Q: What are we starting from?

A: The target is the GntR-type helix-turn-helix domain of BphR from Paraburkholderia xenovorans: RSLIEATFQRLRADIVEGRLAAGSRLAIEDLKSRYEVSGGTVREALSLLVANNLVQTQAQRGFHVTPM

The binder is a nanobody, numbered sequentially rather than by an antibody scheme: QVQLVESGGGSVQAGGSLRLSCAASGVTFGDYVMGWFRQAPGKQREFVAAILLSSGFAYYADSVKGRFTITRDNAKNTMYLQMDSLKPEDTAVYYCNAVPVVSDDDGDLYWGQGTQVTVSS

Here is the predicted structure of the unmutated complex.
């Protein structure tokens, strides 16, 4: 599987299984460390999750796990 | 500004197929994730499928996996949703969207106006 597929699936699983809490902030530097991938890969995975409505973004507020 | 125009909706019998198109302007293909949502009357909008334009990696909702295929044609700035084995519960207005990958944007989702899909039993 490609690096983006693996990272997306890991991030999605952490959100769905509650290891990353609903409503919590998702900092790119923390996610880079957590998954040991580049910032570009983190941004691609986050954008897929925004399109999936599991992550939200707002101007200048970064990424958050969608609240319940 | 990004603009998205859906087409290809219509009416079909259960078991039939449709192909939706989403033509994009103002998008540099490769810098976005594009996807499809749908909304039936009285229901919340639900995710259908998404594709990372740079690599072609696609992800599907469980309810459509194996029946729907999302693809892209970067030369035409167009994303497609091939819908096979359609069921009455697939009846909805289908919306395409675009999400920038670059974090410096305001993070707004861009939405099309929707195309109606009706599946009769």
């Amino acid at each position: 599987r490609s690096l983006i597929e693996a990272t997306f699936q890991r991030l999605r699983a952490d959100i769905v299984e509650g290891r990353l809490a609903a409503g919590s902030r998702l900092a790119i530097e923390d996610l880079k460390s957590r998954y040991e991938v580049s910032g570009g890969t983190v941004r691609e995975a986050l954008s897929l999750l925004v399109a999936n409505n599991l992550v939200q973004t707002q101007a200048q507020r970064g990424f958050h796990v969608t609240p319940m | 500004q990004v603009q998205l125009v859906e087409s290809g909706g219509g009416s079909v019998q259960a078991g039939g197929s449709l192909r939706l198109s989403c033509a994009a302007s103002g998008v540099t293909f490769g810098d976005y994730v594009m996807g499809w949502f749908r909304q039936a009357p009285g229901k919340q909008r639900e995710f259908v499928a998404a594709i990372l334009l740079s690599s072609g990696f696609a992800y599907y909702a469980d309810s459509v996996k194996g029946r729907f295929t999302i693809t892209r044609d970067n030369a035409k700035n167009t994303m497609y949703l091939q819908m096979d084995s359609l069921k009455p519960e697939d009846t909805a207005v289908y919306y395409c969207n675009a999400v920038p990958v670059v974090s410096d944007d305001d993070g707004d989702l861009y939405w099309g106006q929707g195309t109606q899909v009706t599946v009769s039993s």

Q: Where does it sit?

A: Mainly on the target helix bearing R43, E44, S47, L48, V50 and A51. Binder V33, L52, V99, V101 and L109 lie along it, with framework F37 and F47 at its end. In CDR2, binder F57 and Y59 reach another helix, at target E5, F8 and R12. Every structure and outcome here is a computed prediction, not a laboratory measurement. Each step edits the incumbent, the best binder so far.

Q: The first step is S103E with L109A, both in CDR3. S103 grazes target R43, and L109 rests on target V50. Does the pair weaken or strengthen the association?

A: It is predicted to weaken it, so the starting design stays. E103 forms a salt bridge with target R43, but A109 has no lasting contact. An exposed ion pair may not repay the lost hydrophobic packing.

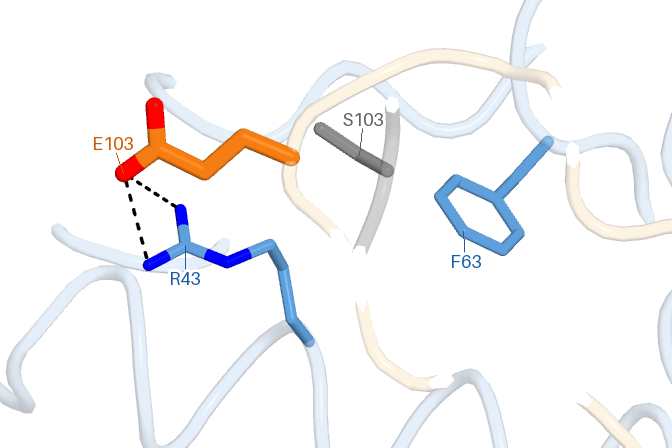
S103E beside target R43 and F63, with the old side chain gray, the new one orange and target residues blue. Only one of the repeated predictions is pictured each time, with dashes for its possible hydrogen bonds; the discussion ignores those that don't recur across predictions.

Q: Next come N97R and V101Y. N97 brushes target A51, and V101 lies against target R43 and E44. I only have budget for improvements. Does this qualify?

A: It doesn't; predicted binding goes down. R97 hydrogen-bonds to target N53 and the V50 backbone, while Y101 keeps valine's partners and bonds to the target G40 backbone. However, binder S54 loses its hydrogen bond to target E44, and binder L109 leaves target V50. The larger side chains may make their contacts by displacing others.

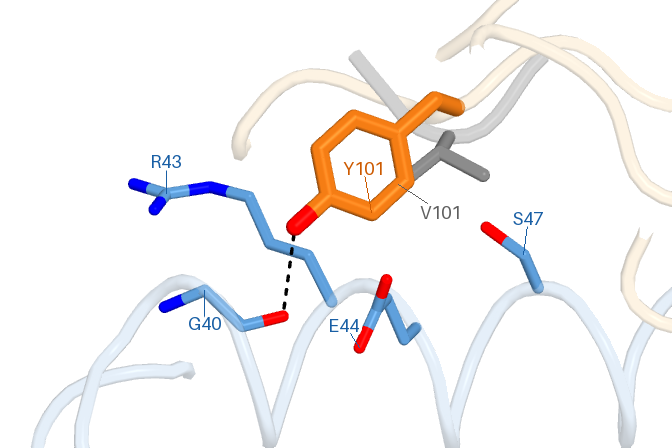
V101Y with target G40, R43, E44 and S47.

Q: In CDR1, V33 sits on target S47 and L48. True or false: V33W changes binding very little.

A: False; modelled binding deteriorates sharply, and the binder can no longer be placed reliably. There is probably no room for an indole ring so close to the helix.

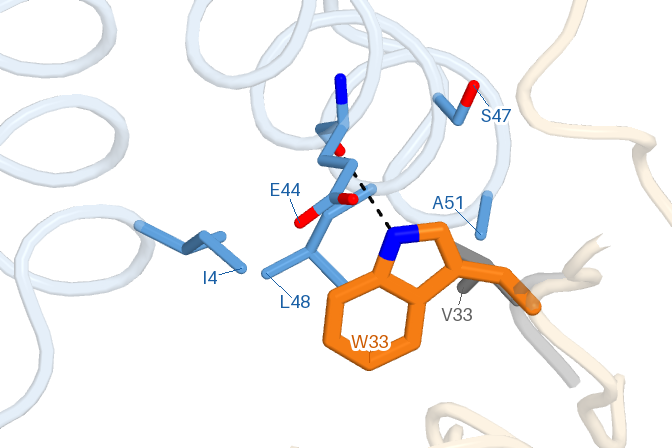
V33W with target I4, E44, S47, L48 and A51.

Q: What about D104G with D106Y in CDR3? D104 has no stable partner, and D106 touches target A59. Weaker or stronger?

A: Stronger in the prediction, and both edits enter the incumbent. Y106 packs against target F63, while G104 makes no lasting contact. Aromatic packing is a plausible cause, though glycine may also help the loop bend. Elsewhere, binder L52 leaves target I4, binder S54 loses its bond to target E44, and binder D31 ends up near that same glutamate, like charge facing like.

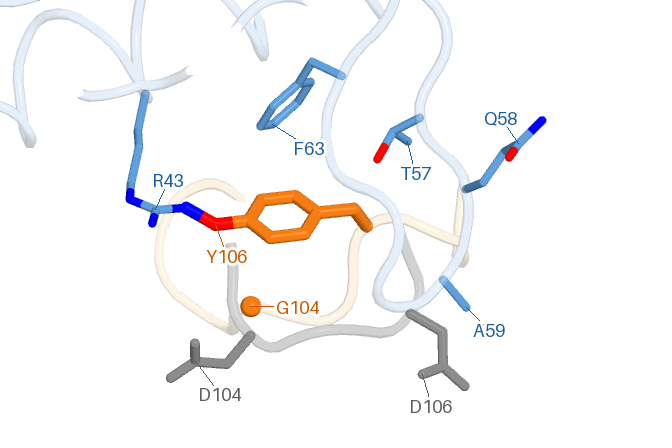
D106Y and D104G with target R43, T57, Q58, A59 and F63.

Q: V99 in CDR3 meets target S47, V50 and A51. Does V99L earn a place in my budget?

A: No; expected binding falls steeply. Leucine keeps target S47 and V50 but loses A51, although binder L52 regains target I4. The compact, branched valine seems to fit this helix surface in a way the longer leucine cannot.

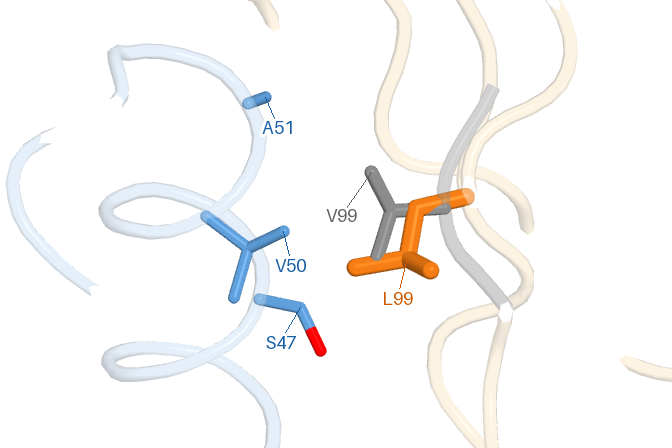
V99L with target S47, V50 and A51.

Q: Now A50Y, P100K and Y106R. A50 skims target L48 and A51, the P100 backbone hydrogen-bonds to target S47, and Y106 leans on target F63. True or false: binding hardly moves.

A: False; it is predicted to be far worse, with no dependable pose. Tyrosine may crowd the helix, or the new positive charges may repel target R43, but the effects cannot be separated.

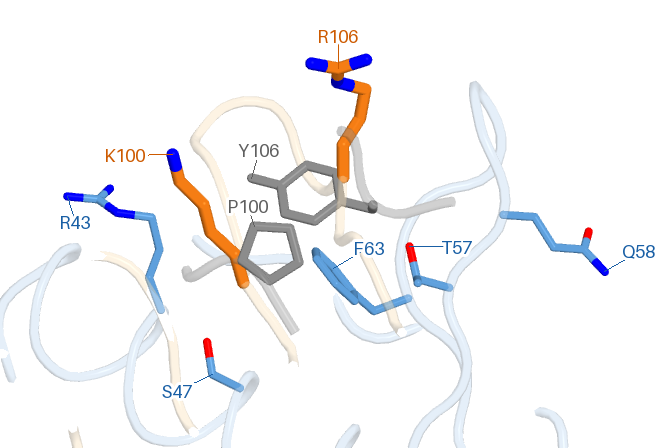
Y106R and P100K with target R43, S47, T57, Q58 and F63.

Q: Take D31L, L52D and Y59H. D31 is near target E44, L52 packs against it, and Y59 contacts target F8 and R12, hydrogen-bonding to the arginine. Do these weaken or strengthen the association?

A: They greatly weaken the modelled association, and no convincing arrangement emerges. One suspect is D52, which would put a negative charge against target E44, though losing the tyrosine could matter too.

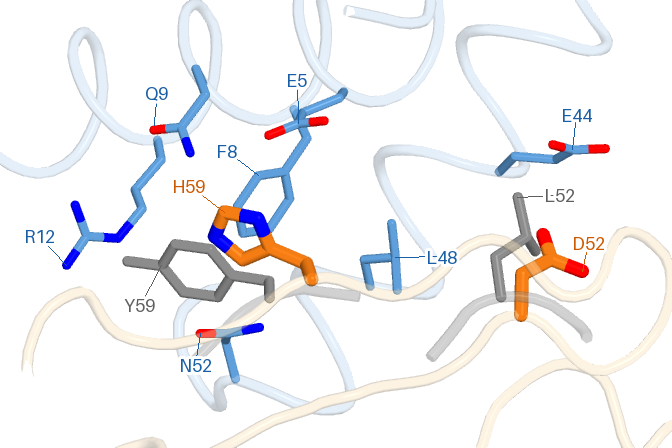
Y59H and L52D with target residues including F8, R12, E44 and L48.

Q: Then D31R, V33A and G107M. D31 still faces target E44, V33 sits on target S47 and L48, and G107 just reaches target T57 and A59. Does this set qualify as an improvement?

A: It qualifies; predicted binding goes up, and all three are carried forward. R31 turns a likely repulsion into a salt bridge with target E44. A33 keeps valine's partners with less bulk. M107 spreads over target R43, S47 and F63, and makes a backbone hydrogen bond to target T57, apparently filling space that glycine leaves empty. Binder S54 also recovers its bond to target E44, and binder N97 bonds to the target A51 backbone. This step alone cannot divide the credit.

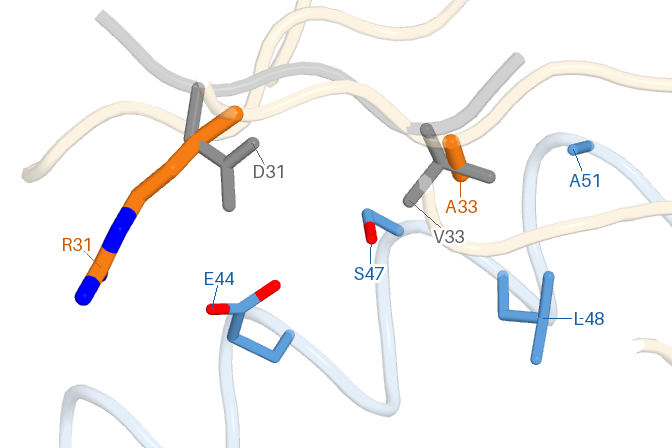
V33A and D31R with target E44, S47, L48 and A51.

Q: T28 in CDR1 has no regular partner, and L109 rests on target V50. True or false: T28I with L109T makes little difference.

A: False; computed binding deteriorates. I28 finds no partner either, and T109 only grazes target V50. As with alanine earlier, a shorter residue at 109 probably gives up useful packing, though neither edit comes alone.

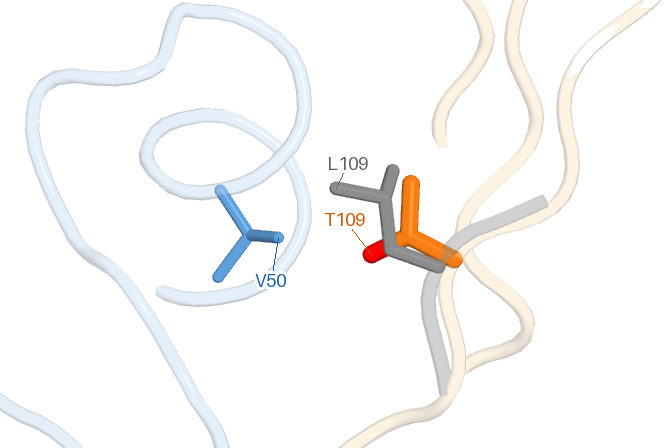
L109T beside target V50.

Q: Consider F57H and N97M. F57 covers target E5, F8 and L48, and N97 bonds to the target A51 backbone. Which way does the association go?

A: It is predicted to weaken greatly. H57 touches and hydrogen-bonds to target E5 but abandons F8 and L48. M97 packs against target A51 without the hydrogen bond. Binder F47 and A50 also gain target A51, while binder F37 loses target N52. Uncovering a hydrophobic patch and removing a backbone bond could both contribute.

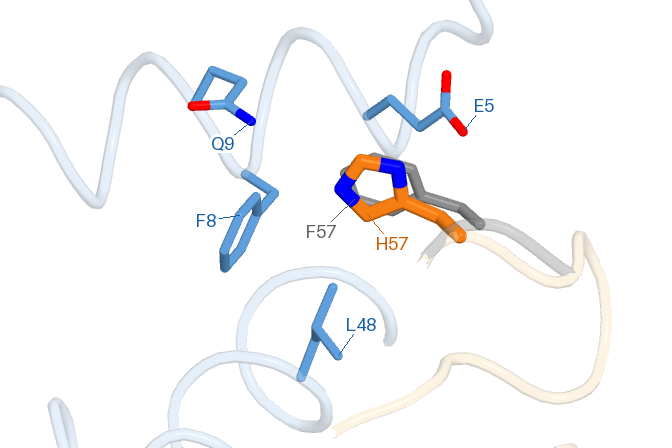
F57H with target E5, F8, Q9 and L48.

Q: Is L52D with D105H worth my budget? L52 lies against target E44, and D105 lightly touches target G62 and F63.

A: No; predicted binding drops a long way, and the pose becomes uncertain. Both variants containing D52 behave like this, which suggests an acid is unwelcome beside target E44, though other edits accompany it each time.

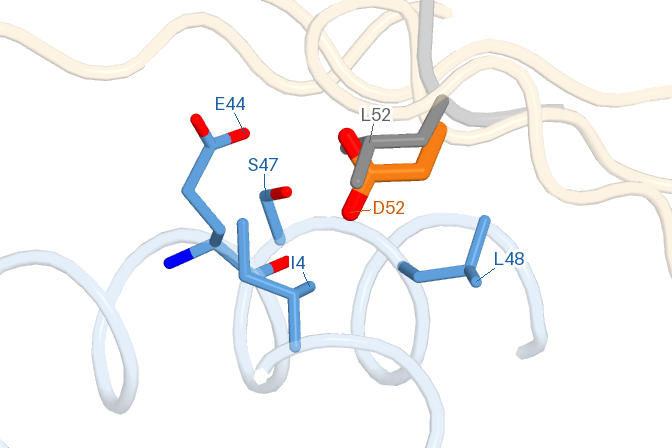
L52D laid onto the earlier design's pose, with target I4, E44, S47 and L48.

Q: In this incumbent, P100 no longer holds a steady target contact. True or false: P100E leaves binding about the same.

A: False; modelled binding improves, making this the incumbent. E100 has no lasting contact itself, but binder D105 now packs against target I28 and forms a salt bridge with target R43, and binder Y32 meets target S47. Meanwhile, binder R31 loses its salt bridge, binder F37 leaves target A51, and binder V101 leaves target R43. Removing proline's rigid ring may let CDR3 settle differently.

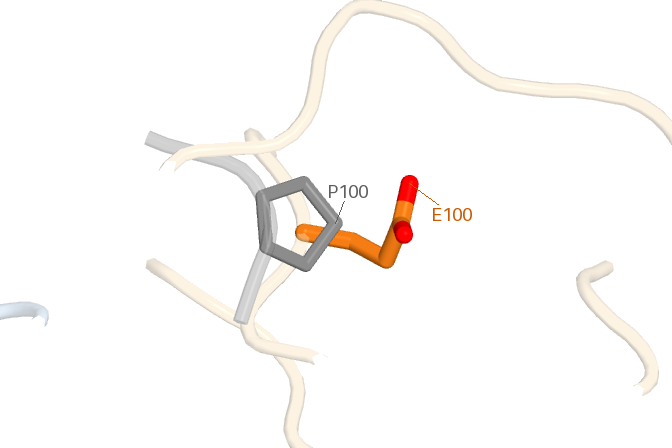
P100E, with no target residue near enough to draw.

Q: Nearby V102 also lacks a stable partner. Does V102T weaken or strengthen the association?

A: It weakens it, by prediction. T102 has no stable partner either. Binder F37 gains target A51 and binder M107 gains target L46, while binder Y106 loses target Q60. These shifts don't clearly explain the decline.

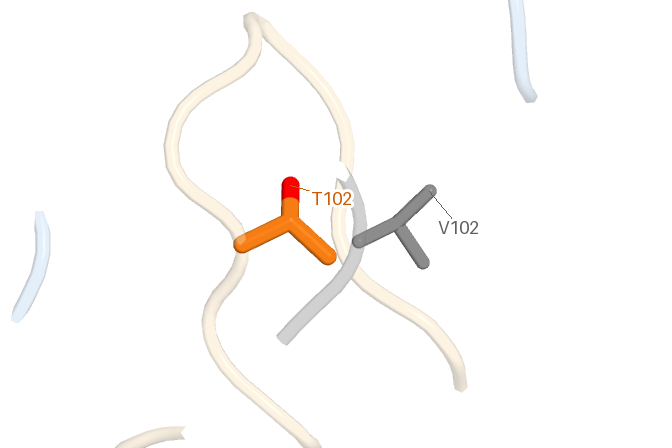
V102T, with no target residue within drawing range.

Q: I51 in CDR2 only skims target L48. Does I51D make my list of improvements?

A: It doesn't; expected binding falls sharply. D51 still skims target L48, and binder D105 loses target I28 while a few contacts appear elsewhere. The interface explains little here. This position usually points into a nanobody's core, so a charge could disturb the support for CDR2.

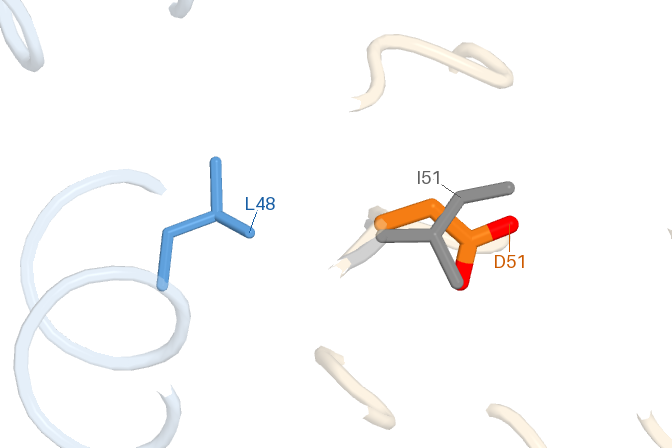
I51D beside target L48.

Q: A33 now touches target S47, and A33V restores the original residue. True or false: binding changes very little.

A: False; predicted binding deteriorates greatly. Valine touches more of the target, at S47, L48 and A51, but among other shifts, binder L52 loses target L48 and binder L109 loses target V50. Extra bulk probably props the surfaces apart, which also fits the tryptophan result. This single edit shows that alanine is favored in the present incumbent.

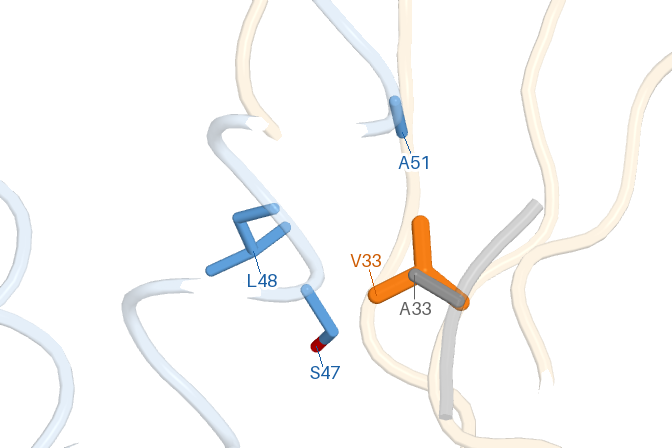
A33V with target S47, L48 and A51.

Q: How about L52W, F57W and N97Y? L52 contacts target E44 and L48, F57 covers target E5, F8 and L48, and N97 bonds to the target A51 backbone. Weaker or stronger?

A: Far weaker, as modelled. W52 adds target I4 and hydrogen bonds to target S47 and the E44 backbone. But W57 keeps only target E5, and Y97 trades the backbone bond for packing. Binder A33 also loses target S47, and binder S54 its bond to target E44. The larger rings may not fit together, and the losses at 57 and 97 echo those with histidine and methionine.

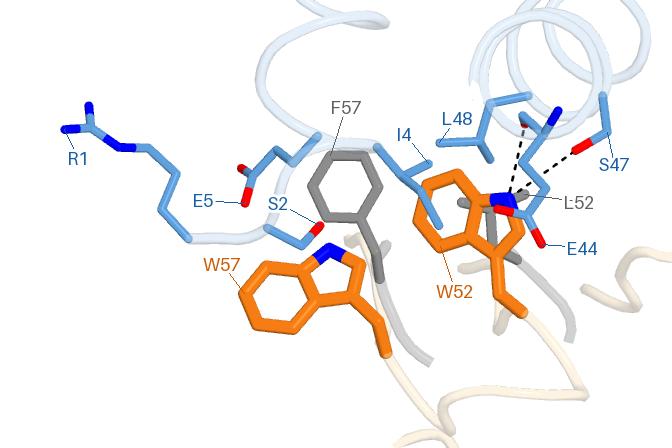
L52W and F57W with target residues including I4, E5, E44, S47 and L48.

Q: Neither T28 nor V102 holds on to the target. Do T28I and V102T together qualify for the budget?

A: They don't; computed binding goes down. Neither new residue makes a steady contact, and binder F37 gains target A51. The result agrees with V102T alone, and again the contacts offer no explanation.

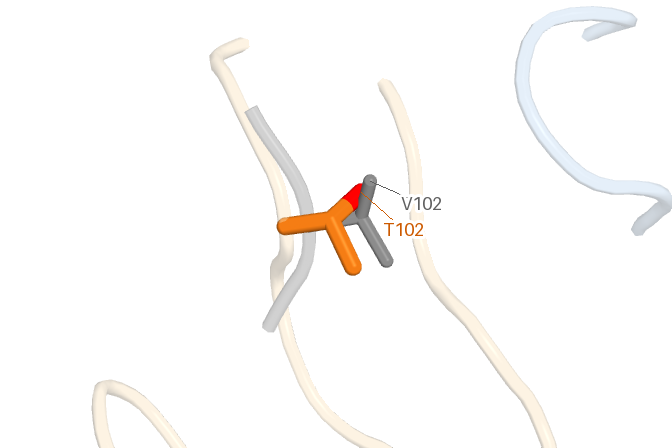
V102T, with no target residue close enough to show.

Q: Which design comes out best?

A: The one carrying D31R, V33A, P100E, D104G, D106Y and G107M. It is predicted to bind far better than the start, with a confidently modelled interface: QVQLVESGGGSVQAGGSLRLSCAASGVTFGRYAMGWFRQAPGKQREFVAAILLSSGFAYYADSVKGRFTITRDNAKNTMYLQMDSLKPEDTAVYYCNAVEVVSGDYMDLYWGQGTQVTVSS

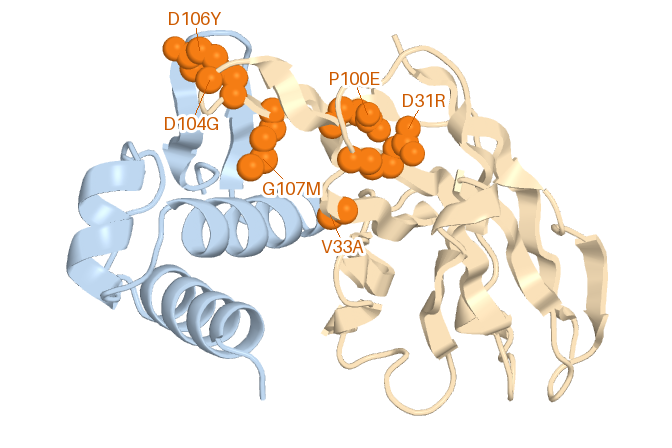
The final complex, with the target pale blue, the binder pale orange and side chains that differ from the start as orange spheres.

Q: So what does this target want from a binder?

A: The predictions favor a close fit against target S47 to A51, with a small alanine at binder 33, valine at 99 and probably leucine at 109. Binder F57 and Y59 supply aromatic cover for target F8, and framework F37 and F47 meet target N52. Near target E44, the favored arrangement is a hydrophobic binder L52 beside a hydrogen-bonding S54, while binder N97 offers a small polar group to the target A51 backbone. In CDR3, the best design sets an acidic D105 against target R43, an aromatic Y106 against target Q60 and G62, and a flexible, hydrophobic M107 against target F63.

The predictions disfavor extra bulk at binder 33 or 99, aspartate at 51 and threonine at 102. Less certainly, because those edits come in groups, they argue against aspartate at 52 and against replacing F57 or N97. Added contacts alone are a poor guide to predicted binding, and residues that hardly meet the target can still matter.